Engineer: The target is LdcA from the Rhizobium/Agrobacterium group, a muramoyltetrapeptide carboxypeptidase involved in peptidoglycan recycling. The site is made mostly of loops, with some helical surface, and the binder is a 78-residue minibinder.

The target sequence is: MTTQDIVINSRLEEPTSHLTTSGSVTGRLIGGNLDMVATTAGWALPDLRGAILLLEAVNVYRGHVDRQLTLLRKAGHLNGLSGVAVGQFTGFEFDRNFSIIDILREHLDMLGVPVLGGLPLGHGNSPVSALIGAVAELDAKAGTLTIKRSDT

The starting binder is: SKTVPDVRSEIIDLANRVEDLLKQLAGDPAKDDEFFGQSEEIRKVMRDNDLDTVPALMRVKAQLEALIAAMEAYIASQ

Predicted structure:
């Protein structure tokens, strides 16, 4: 284990862990908050080809998630992704039906890439932005997202 | 032959099965609430414990299997 890398372990108790597939990939970690991703795609968000897309959201409605992922897909912004890392999707509608999880599954399965869910990466006071732009290794079966660091 | 990643994959499959069974119980609010509560207790066990060994993961797996069996037995009795 290197002393520079950050290993983020997927938590089985996180509901998004249910989205986890198989496979491993390497790519730049781009994304974060779903609203930010959807509103900046095509102009401020870096090109996602070859990237690992990180998604998380706080206080989201099920229809909003569905609409934003549909718009991203129809606009071609999700083409060529290497993988998807899913953090916390929290909010009032994240209820026992797990319908946000079902919506995420439908959209992410279409991409045909490795998905790692259950990452304890949230929005709000979480410093997810410190991880964005780094090269990451996603290993869905091991349940790890490893951030490669260039600093000491 | 079971590794930590193997048992993690089994737990994910079982957790998804619990969710599918809960959806089948949506028309029975009292039982839906009861079984959902049991699933939340298991989630608390996962949160409160290190799940970095096969024995620890196998204990969680067994809890999920027992919950699934109870849910399936209830559904079959309807």
């Amino acid at each position: 284990m290197t002393t520079q890398d950050i290993v983020i372990n997927s938590r089985l108790e996180e509901p998004t862990s249910h989205l986890t597939t198989s496979g491993s990939v390497t790519g730049r970690l781009i994304g974060g908050n779903l609203d930010m991703v959807a509103t900046t795609a095509g102009w401020a968000l870096p090109d996602l080809r070859g990237a690992i897309l990180l998604l998380e959201a706080v206080n989201v409605y099920r229809g909003h998630v569905d609409r934003q992922l549909t718009l991203l897909r129809k606009a071609g912004h999700l083409n060529g992704l290497s993988g998807v890392a899913v953090g916390q999707f929290t909010g009032f509608e994240f209820d026992r039906n797990f319908s946000i999880i079902d919506i995420l599954r439908e959209h992410l399965d279409m991409l045909g890439v490795p998905v790692l869910g259950g990452l304890p990466l949230g929005h709000g006071n979480s410093p997810v932005s410190a991880l964005i732009g780094a090269v990451a290794e996603l290993d869905a079966k091991a349940g790890t997202l490893t951030i490669k660091r260039s600093d000491t | 032959s079971k590794t930590v990643p193997d048992v993690r994959s089994e737990i994910i499959d079982l957790a998804n099965r619990v969710e599918d069974l809960l959806k089948q119980l949506a028309g029975d609010p009292a039982k839906d609430d009861e079984f959902f509560g049991q699933s939340e207790e298991i989630r608390k066990v996962m949160r409160d414990n290190d799940l970095d060994t096969v024995p620890a993961l196998m204990r969680v797996k067994a809890q999920l299997e027992a919950l699934i069996a109870a849910m399936e037995a209830y559904i079959a009795s309807q």

Analyst: The binder's first helix runs from target Lys141 and Ala142, past Leu12 and His18, to Phe98 and Asp102. Its second helix meets target Arg96, Leu12 and Glu13. All structures and binding effects here are computed, and only experiments could confirm them.

Engineer: Each candidate is compared with the parent sequence, meaning the best design so far. Does R8Q reduce how well the binder holds onto the target?

Analyst: Yes, the predicted hold is greatly reduced. Binder Arg8, in the first helix, hydrogen-bonds to target Ser10 and lies against Leu12. With glutamine, the binder has no reliable placement. The shorter, neutral side chain may be unable to serve both partners.

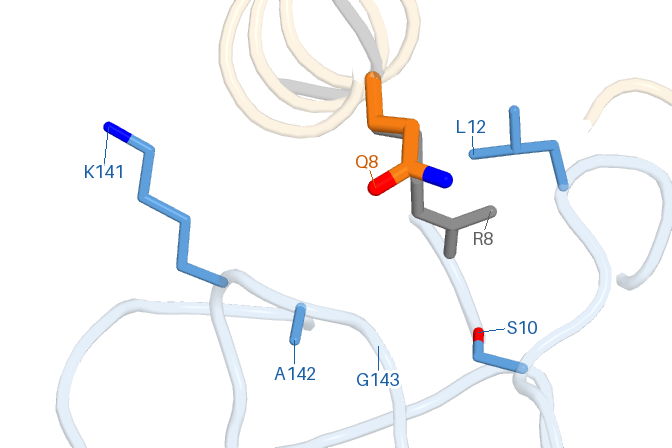
R8Q overlaid on the parent's pose near target Ser10 and Leu12, with the old side chain gray, the new one orange and target residues blue. These views use one predicted model apiece and draw its polar contacts as dashes; only those that persist from model to model count as bonds in the text.

Engineer: Does E19V+F36Y hurt binding?

Analyst: Yes, it hurts predicted binding badly. Binder Glu19 rests against target His18 and Phe98, while binder Phe36, on the second helix, meets Arg96 and Phe98. Valine shortens one side chain and tyrosine adds a hydroxyl to the other. No convincing complex emerges, and either swap could be responsible.

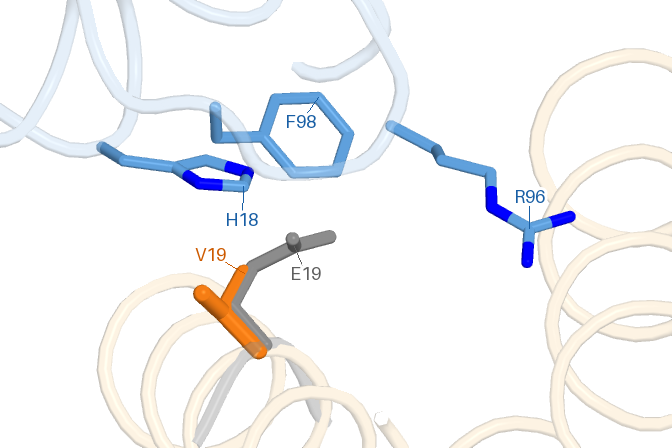
E19V overlaid on the parent's pose, with target His18, Arg96 and Phe98.

Engineer: Does the I11W candidate retain less affinity than the parent sequence?

Analyst: Yes, it is predicted to retain far less. Binder Ile11 makes a hydrophobic contact with target Leu12, and with tryptophan the binder's position becomes uncertain. Both side chains are hydrophobic, so the trouble is probably the size and shape of the indole ring.

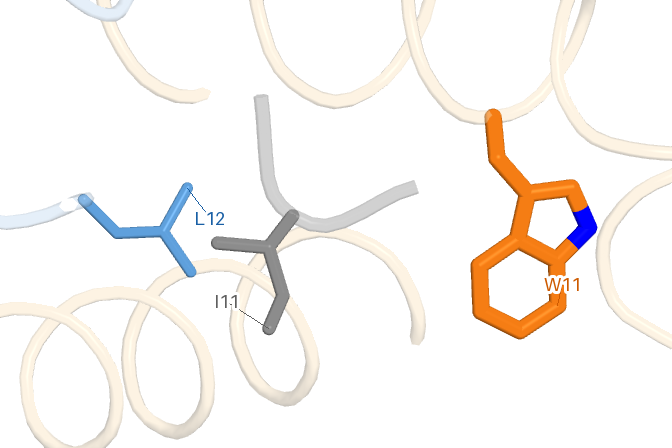
I11W superimposed on the parent's pose beside target Leu12.

Engineer: Does I12P loosen the binder's hold?

Analyst: Yes, the modelled hold is much looser. Binder Ile12 sits against target Leu12 and Thr20, and the proline candidate finds no dependable fit. Proline lacks the backbone hydrogen that a helix needs, so it may distort the first helix as well as remove packing.

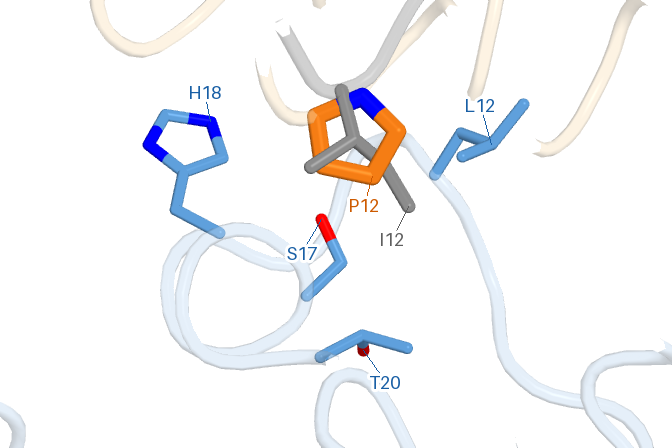
I12P laid onto the parent's pose, with target Leu12, His18 and Thr20.

Engineer: Does I12H harm binding?

Analyst: Yes, predicted binding suffers severely, again without a clear placement. Histidine can keep normal helical hydrogen bonds, which suggests that the side chain itself matters here. A flat, polar ring seems a poor substitute for isoleucine against target Leu12 and Thr20.

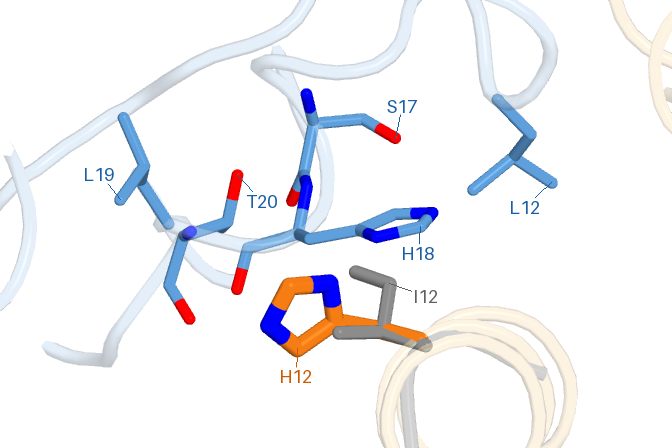
I12H overlaid on the parent's pose among target Leu12, Ser17, His18 and Thr20.

Engineer: Does P5D leave less affinity than the parent sequence has?

Analyst: Yes, computed affinity is far lower. Binder Pro5, at the start of the first helix, nestles against target Lys141 and Ala142. Aspartate could in principle pair with the lysine, but no trustworthy arrangement appears. Proline's compact, rigid ring may be what suits this spot.

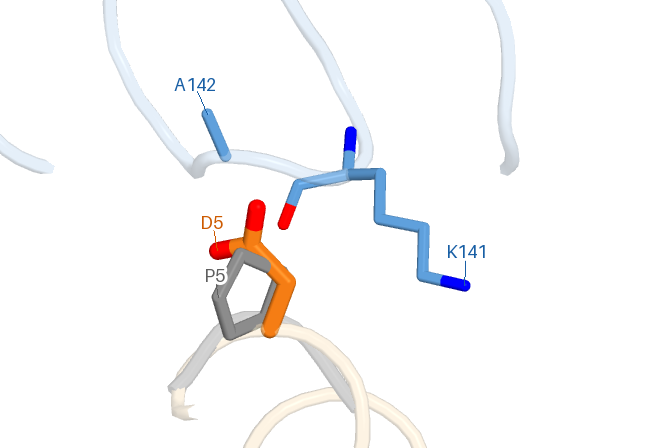
P5D superimposed on the parent's pose by target Lys141 and Ala142.

Engineer: Does E19I+M46V weaken the hold on the target?

Analyst: Yes, the expected hold is far weaker, and the docking is unresolved. In the parent sequence, Glu19 touches target His18 and Phe98, and Met46 reaches from the second helix to target Leu12 and Glu13. Both replacements branch close to the backbone and may fit less well, but their effects cannot be separated.

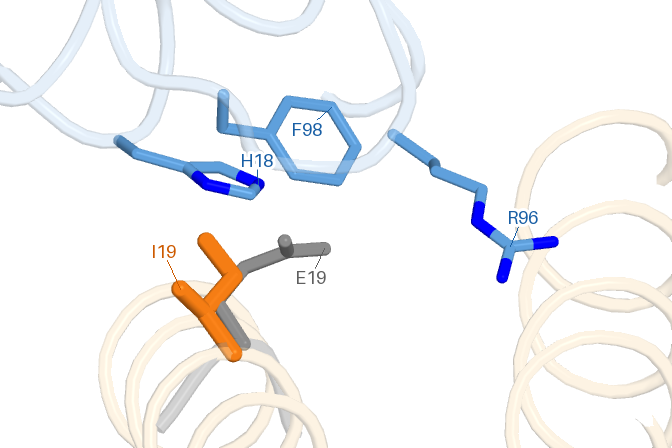
E19I laid onto the parent's pose near target His18, Arg96 and Phe98.

Engineer: Does D32Q hurt binding?

Analyst: No, it helps predicted binding, and this candidate becomes the parent sequence. Binder Asp32, in the second helix, forms a salt bridge with target Arg96. Glutamine instead hydrogen-bonds to that arginine and lies along it, perhaps helped by its extra length, while binder Asp33 still supplies a negative partner. Elsewhere, binder Phe36 gains contact with target Phe94, though binder Glu19 comes near the similarly charged target Asp102.

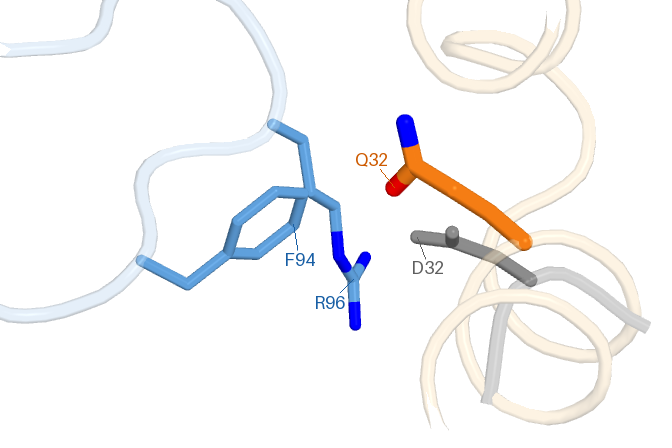
D32Q with target Phe94 and Arg96.

Engineer: Does the R8T candidate keep less affinity than this parent sequence?

Analyst: Yes, it is predicted to keep far less. Binder Arg8 here bonds to both the backbone and side chain of target Ser10 and leans on Leu12. Threonine, like glutamine, leaves the binder without a settled position. Polarity alone seems insufficient without arginine's reach or charge.

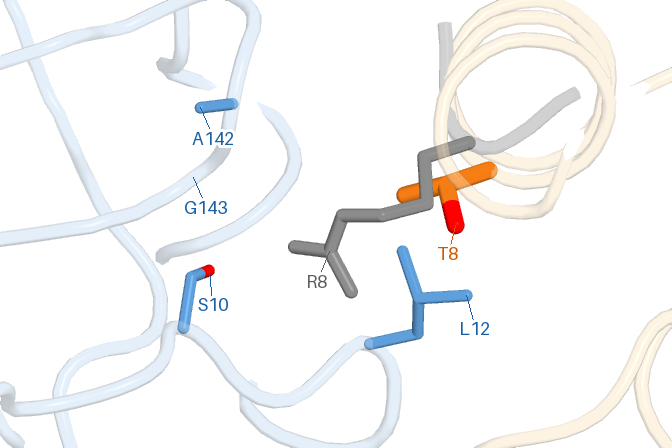
R8T with target Ser10, Leu12, Ala142 and Gly143.

Engineer: Does E41K reduce the binder's hold?

Analyst: No, the predicted hold is about the same, so the parent sequence stays. Position 41 in the binder's second helix makes no lasting target contact with either residue, which probably explains why reversing its charge is tolerated. Hydrogen bonds from binder Arg8 to target Ser10 and from binder Glu19 to target His18 drop out, but so does Glu19's close approach to target Asp102.

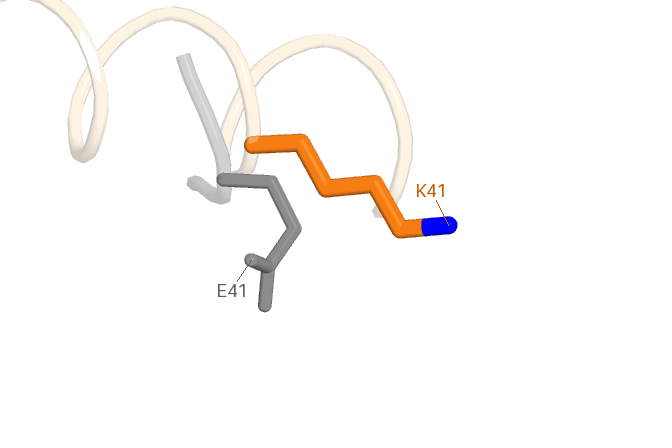
E41K, with no target residue near enough to draw.

Engineer: Does D6N impair binding?

Analyst: No, modelled binding is essentially unchanged, and the swap is not carried forward. The salt bridge from binder Asp6 to target Lys141 becomes a hydrogen bond from the similarly sized asparagine, so the charge appears dispensable. Binder Gln32 also loses its hydrogen bond to target Arg96 at no evident cost.

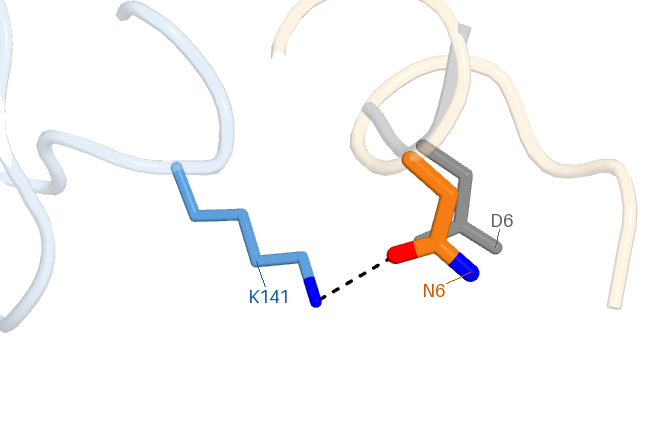
D6N beside target Lys141.

Engineer: Does M46N+R47Y retain less affinity than the parent sequence?

Analyst: Yes, its predicted affinity is much lower. Binder Met46 covers target Leu12 and Glu13, and binder Arg47 also rests on Glu13. The swaps put a short polar group by the leucine and remove a positive charge near the glutamate. Either might explain why no credible bound arrangement remains.

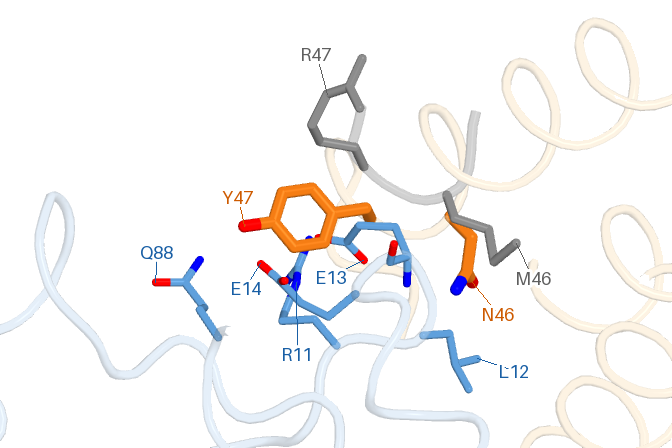
M46N+R47Y overlaid on the parent's pose near target Arg11, Leu12, Glu13 and Glu14.

Engineer: Does I12S lessen the hold on the target?

Analyst: Yes, the computed hold drops sharply. Where isoleucine fits against target Leu12 and Thr20, serine only grazes Ser17 and His18. The binder shifts, its Pro5 leaves target Ala142, and its Asn16 and Glu19 lose hydrogen bonds to target His18. Together with proline and histidine, this suggests that aliphatic bulk at binder position 12 seats the helix.

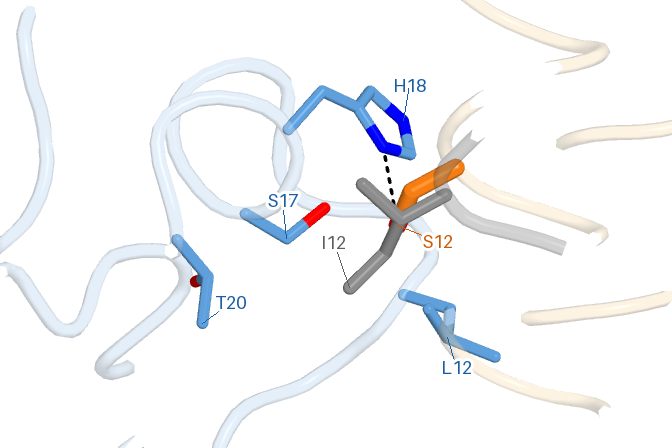
I12S with target Leu12, Ser17, His18 and Thr20.

Engineer: Does N16W+K23F hurt binding?

Analyst: Yes, predicted binding is far worse. Binder Asn16 hydrogen-bonds to target Arg105 and the His18 backbone. Tryptophan keeps the backbone bond and presses against His18, Ile101 and Arg105, but no longer bonds to the arginine. Binder Lys23 forms a salt bridge with target Asp102, whereas phenylalanine merely brushes Asp102 and Phe98. The binder moves, and its Glu19 loses its bond to target His18. Added bulk or lost polar pairing could be the cause.

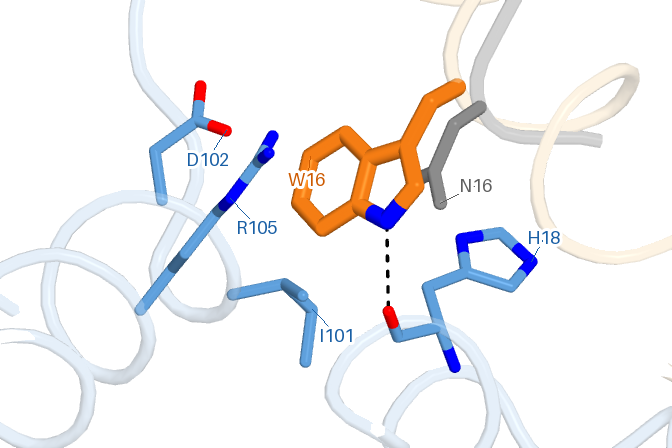
N16W with target His18, Ile101, Asp102 and Arg105.

Engineer: Does S9F+K23H have less affinity than the parent sequence?

Analyst: Yes, far less is predicted. Binder Ser9 scarcely reaches target Lys141, while phenylalanine contacts Thr21, Ser22 and Lys141. Binder His23 trades lysine's salt bridge with target Asp102 for a hydrogen bond, and binder Arg8 and Gln32 lose hydrogen bonds to the target. Both candidates lacking Lys23 fare badly, hinting that its charge matters, but each carries another swap.

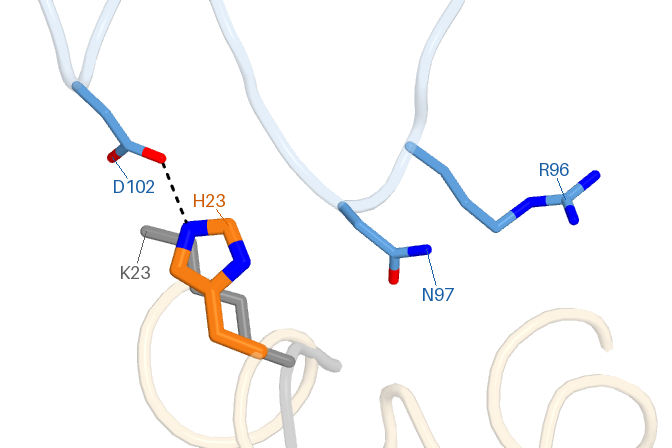
K23H with target Arg96, Asn97 and Asp102.

Engineer: Does A15K+K44D reduce how well the binder holds on?

Analyst: No, the predicted hold becomes much firmer, and both swaps join the parent sequence. Binder Ala15 simply touches target His18. Lysine keeps that contact and hydrogen-bonds to target Ser17, His18 and the Leu12 backbone, its long chain apparently bringing an amino group to acceptors that alanine cannot reach. Binder Asn16 gains a bond to target His18, and binder Glu19 and Leu22 settle against target Phe98. Binder position 44 has no persistent target contact before or after, so Lys15 is the likelier contributor, although no candidate isolates it.

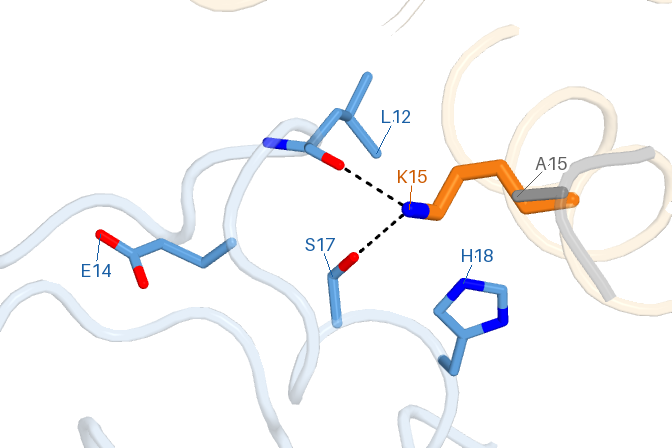
A15K with target Leu12, Glu14, Ser17 and His18.

Engineer: Does P5Y harm binding?

Analyst: Yes, modelled binding is weaker. Tyrosine lies against target Lys141 and Ala142 just as proline does, so the contacts do not explain the loss. Proline may help shape the start of the binder's first helix.

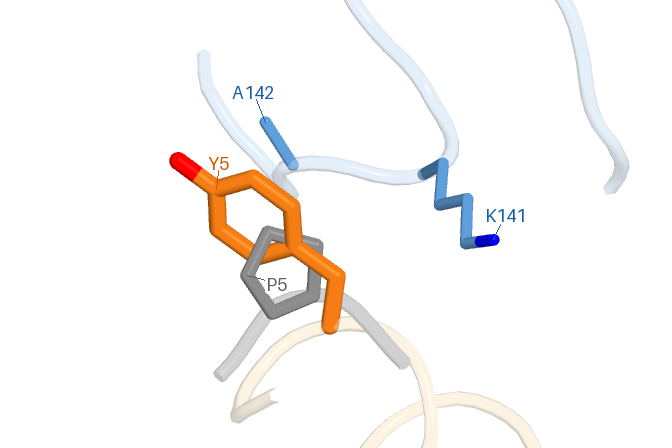
P5Y beside target Lys141 and Ala142.

Engineer: Does the P5W candidate retain less affinity than the parent sequence?

Analyst: Yes, it is expected to retain less. Despite its size, tryptophan keeps only the contact with target Ala142 and loses Lys141. Both aromatic swaps cost less than aspartate does in the starting binder, which suggests that nonpolar surface partly substitutes for proline.

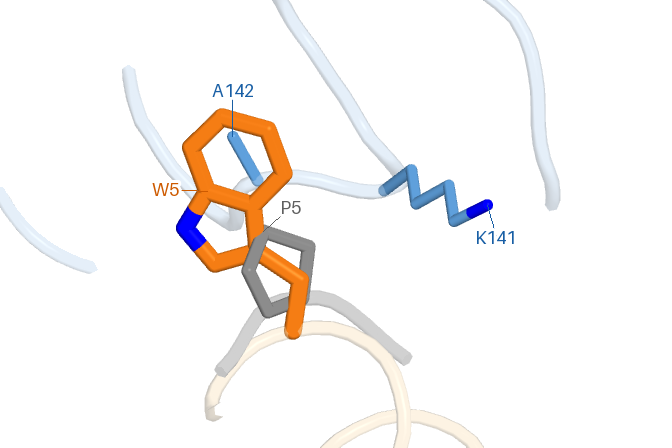
P5W beside target Lys141 and Ala142.

Engineer: Does K15Q+F36E weaken the binder's hold?

Analyst: Yes, the predicted hold is reduced. Binder Gln15 still bonds to the target's Leu12 backbone and touches His18, but lacks lysine's hydrogen bonds to Ser17 and His18. Binder Glu36 stays against target Arg96 and adds a salt bridge. Meanwhile, binder Asn16 loses a bond to target His18, and binder Glu19 and Leu22 part from target Phe98. The new salt bridge apparently fails to offset these losses, though neither swap can be blamed alone.

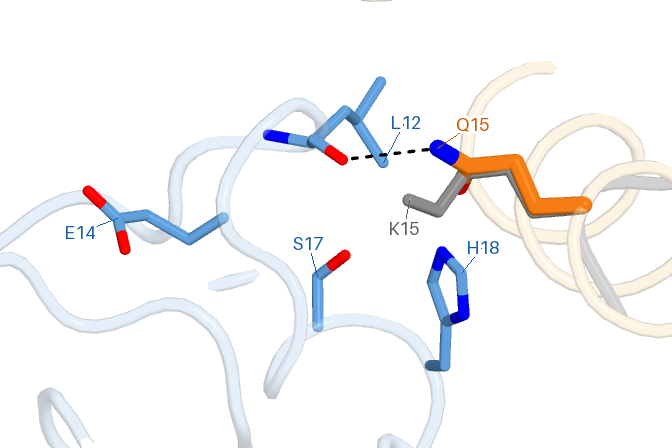
K15Q with target Leu12, Glu14, Ser17 and His18.

Engineer: Which design is best overall?

Analyst: The one carrying A15K+D32Q+K44D. It is predicted to bind far better than the starting binder, with a confidently modelled interface.

Its sequence is: SKTVPDVRSEIIDLKNRVEDLLKQLAGDPAKQDEFFGQSEEIRDVMRDNDLDTVPALMRVKAQLEALIAAMEAYIASQ

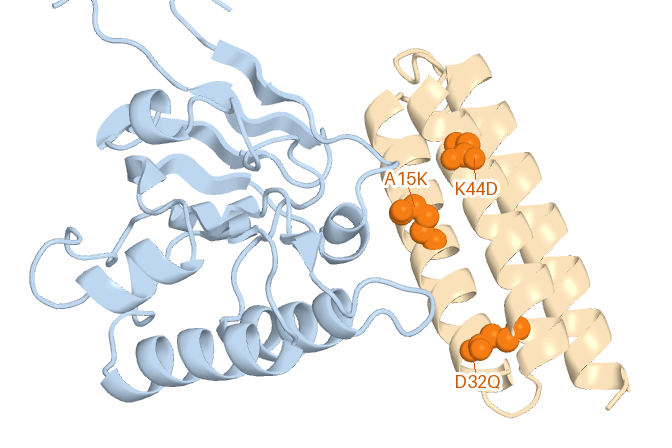
The whole final complex, with the target pale blue, the binder pale orange and side chains that differ from the start as orange spheres.

Engineer: What does this target want from a binder?

Analyst: The predictions favor a first helix that fits closely around target Leu12, with arginine at binder position 8, isoleucine at 11 and 12, and proline at 5 against target Lys141 and Ala142. They favor glutamine at 32 beside target Arg96 and, on evidence from paired swaps, a long hydrogen-bond donor, lysine, at 15 reaching target Ser17 and His18.

The favored binder also keeps polar Asn16 and Glu19 by target His18 and Arg105, positive Lys23 opposite target Asp102, aromatic Phe36 against target Arg96, and long Met46 and Arg47 over target Glu13, although their individual importance is unresolved. Binder position 6 tolerates a neutral amide, and 41 a charge reversal. The predictions argue against shortening Arg8, putting a bulky ring at 11, placing proline or polar residues at 12, and replacing Pro5 with an acidic or aromatic residue.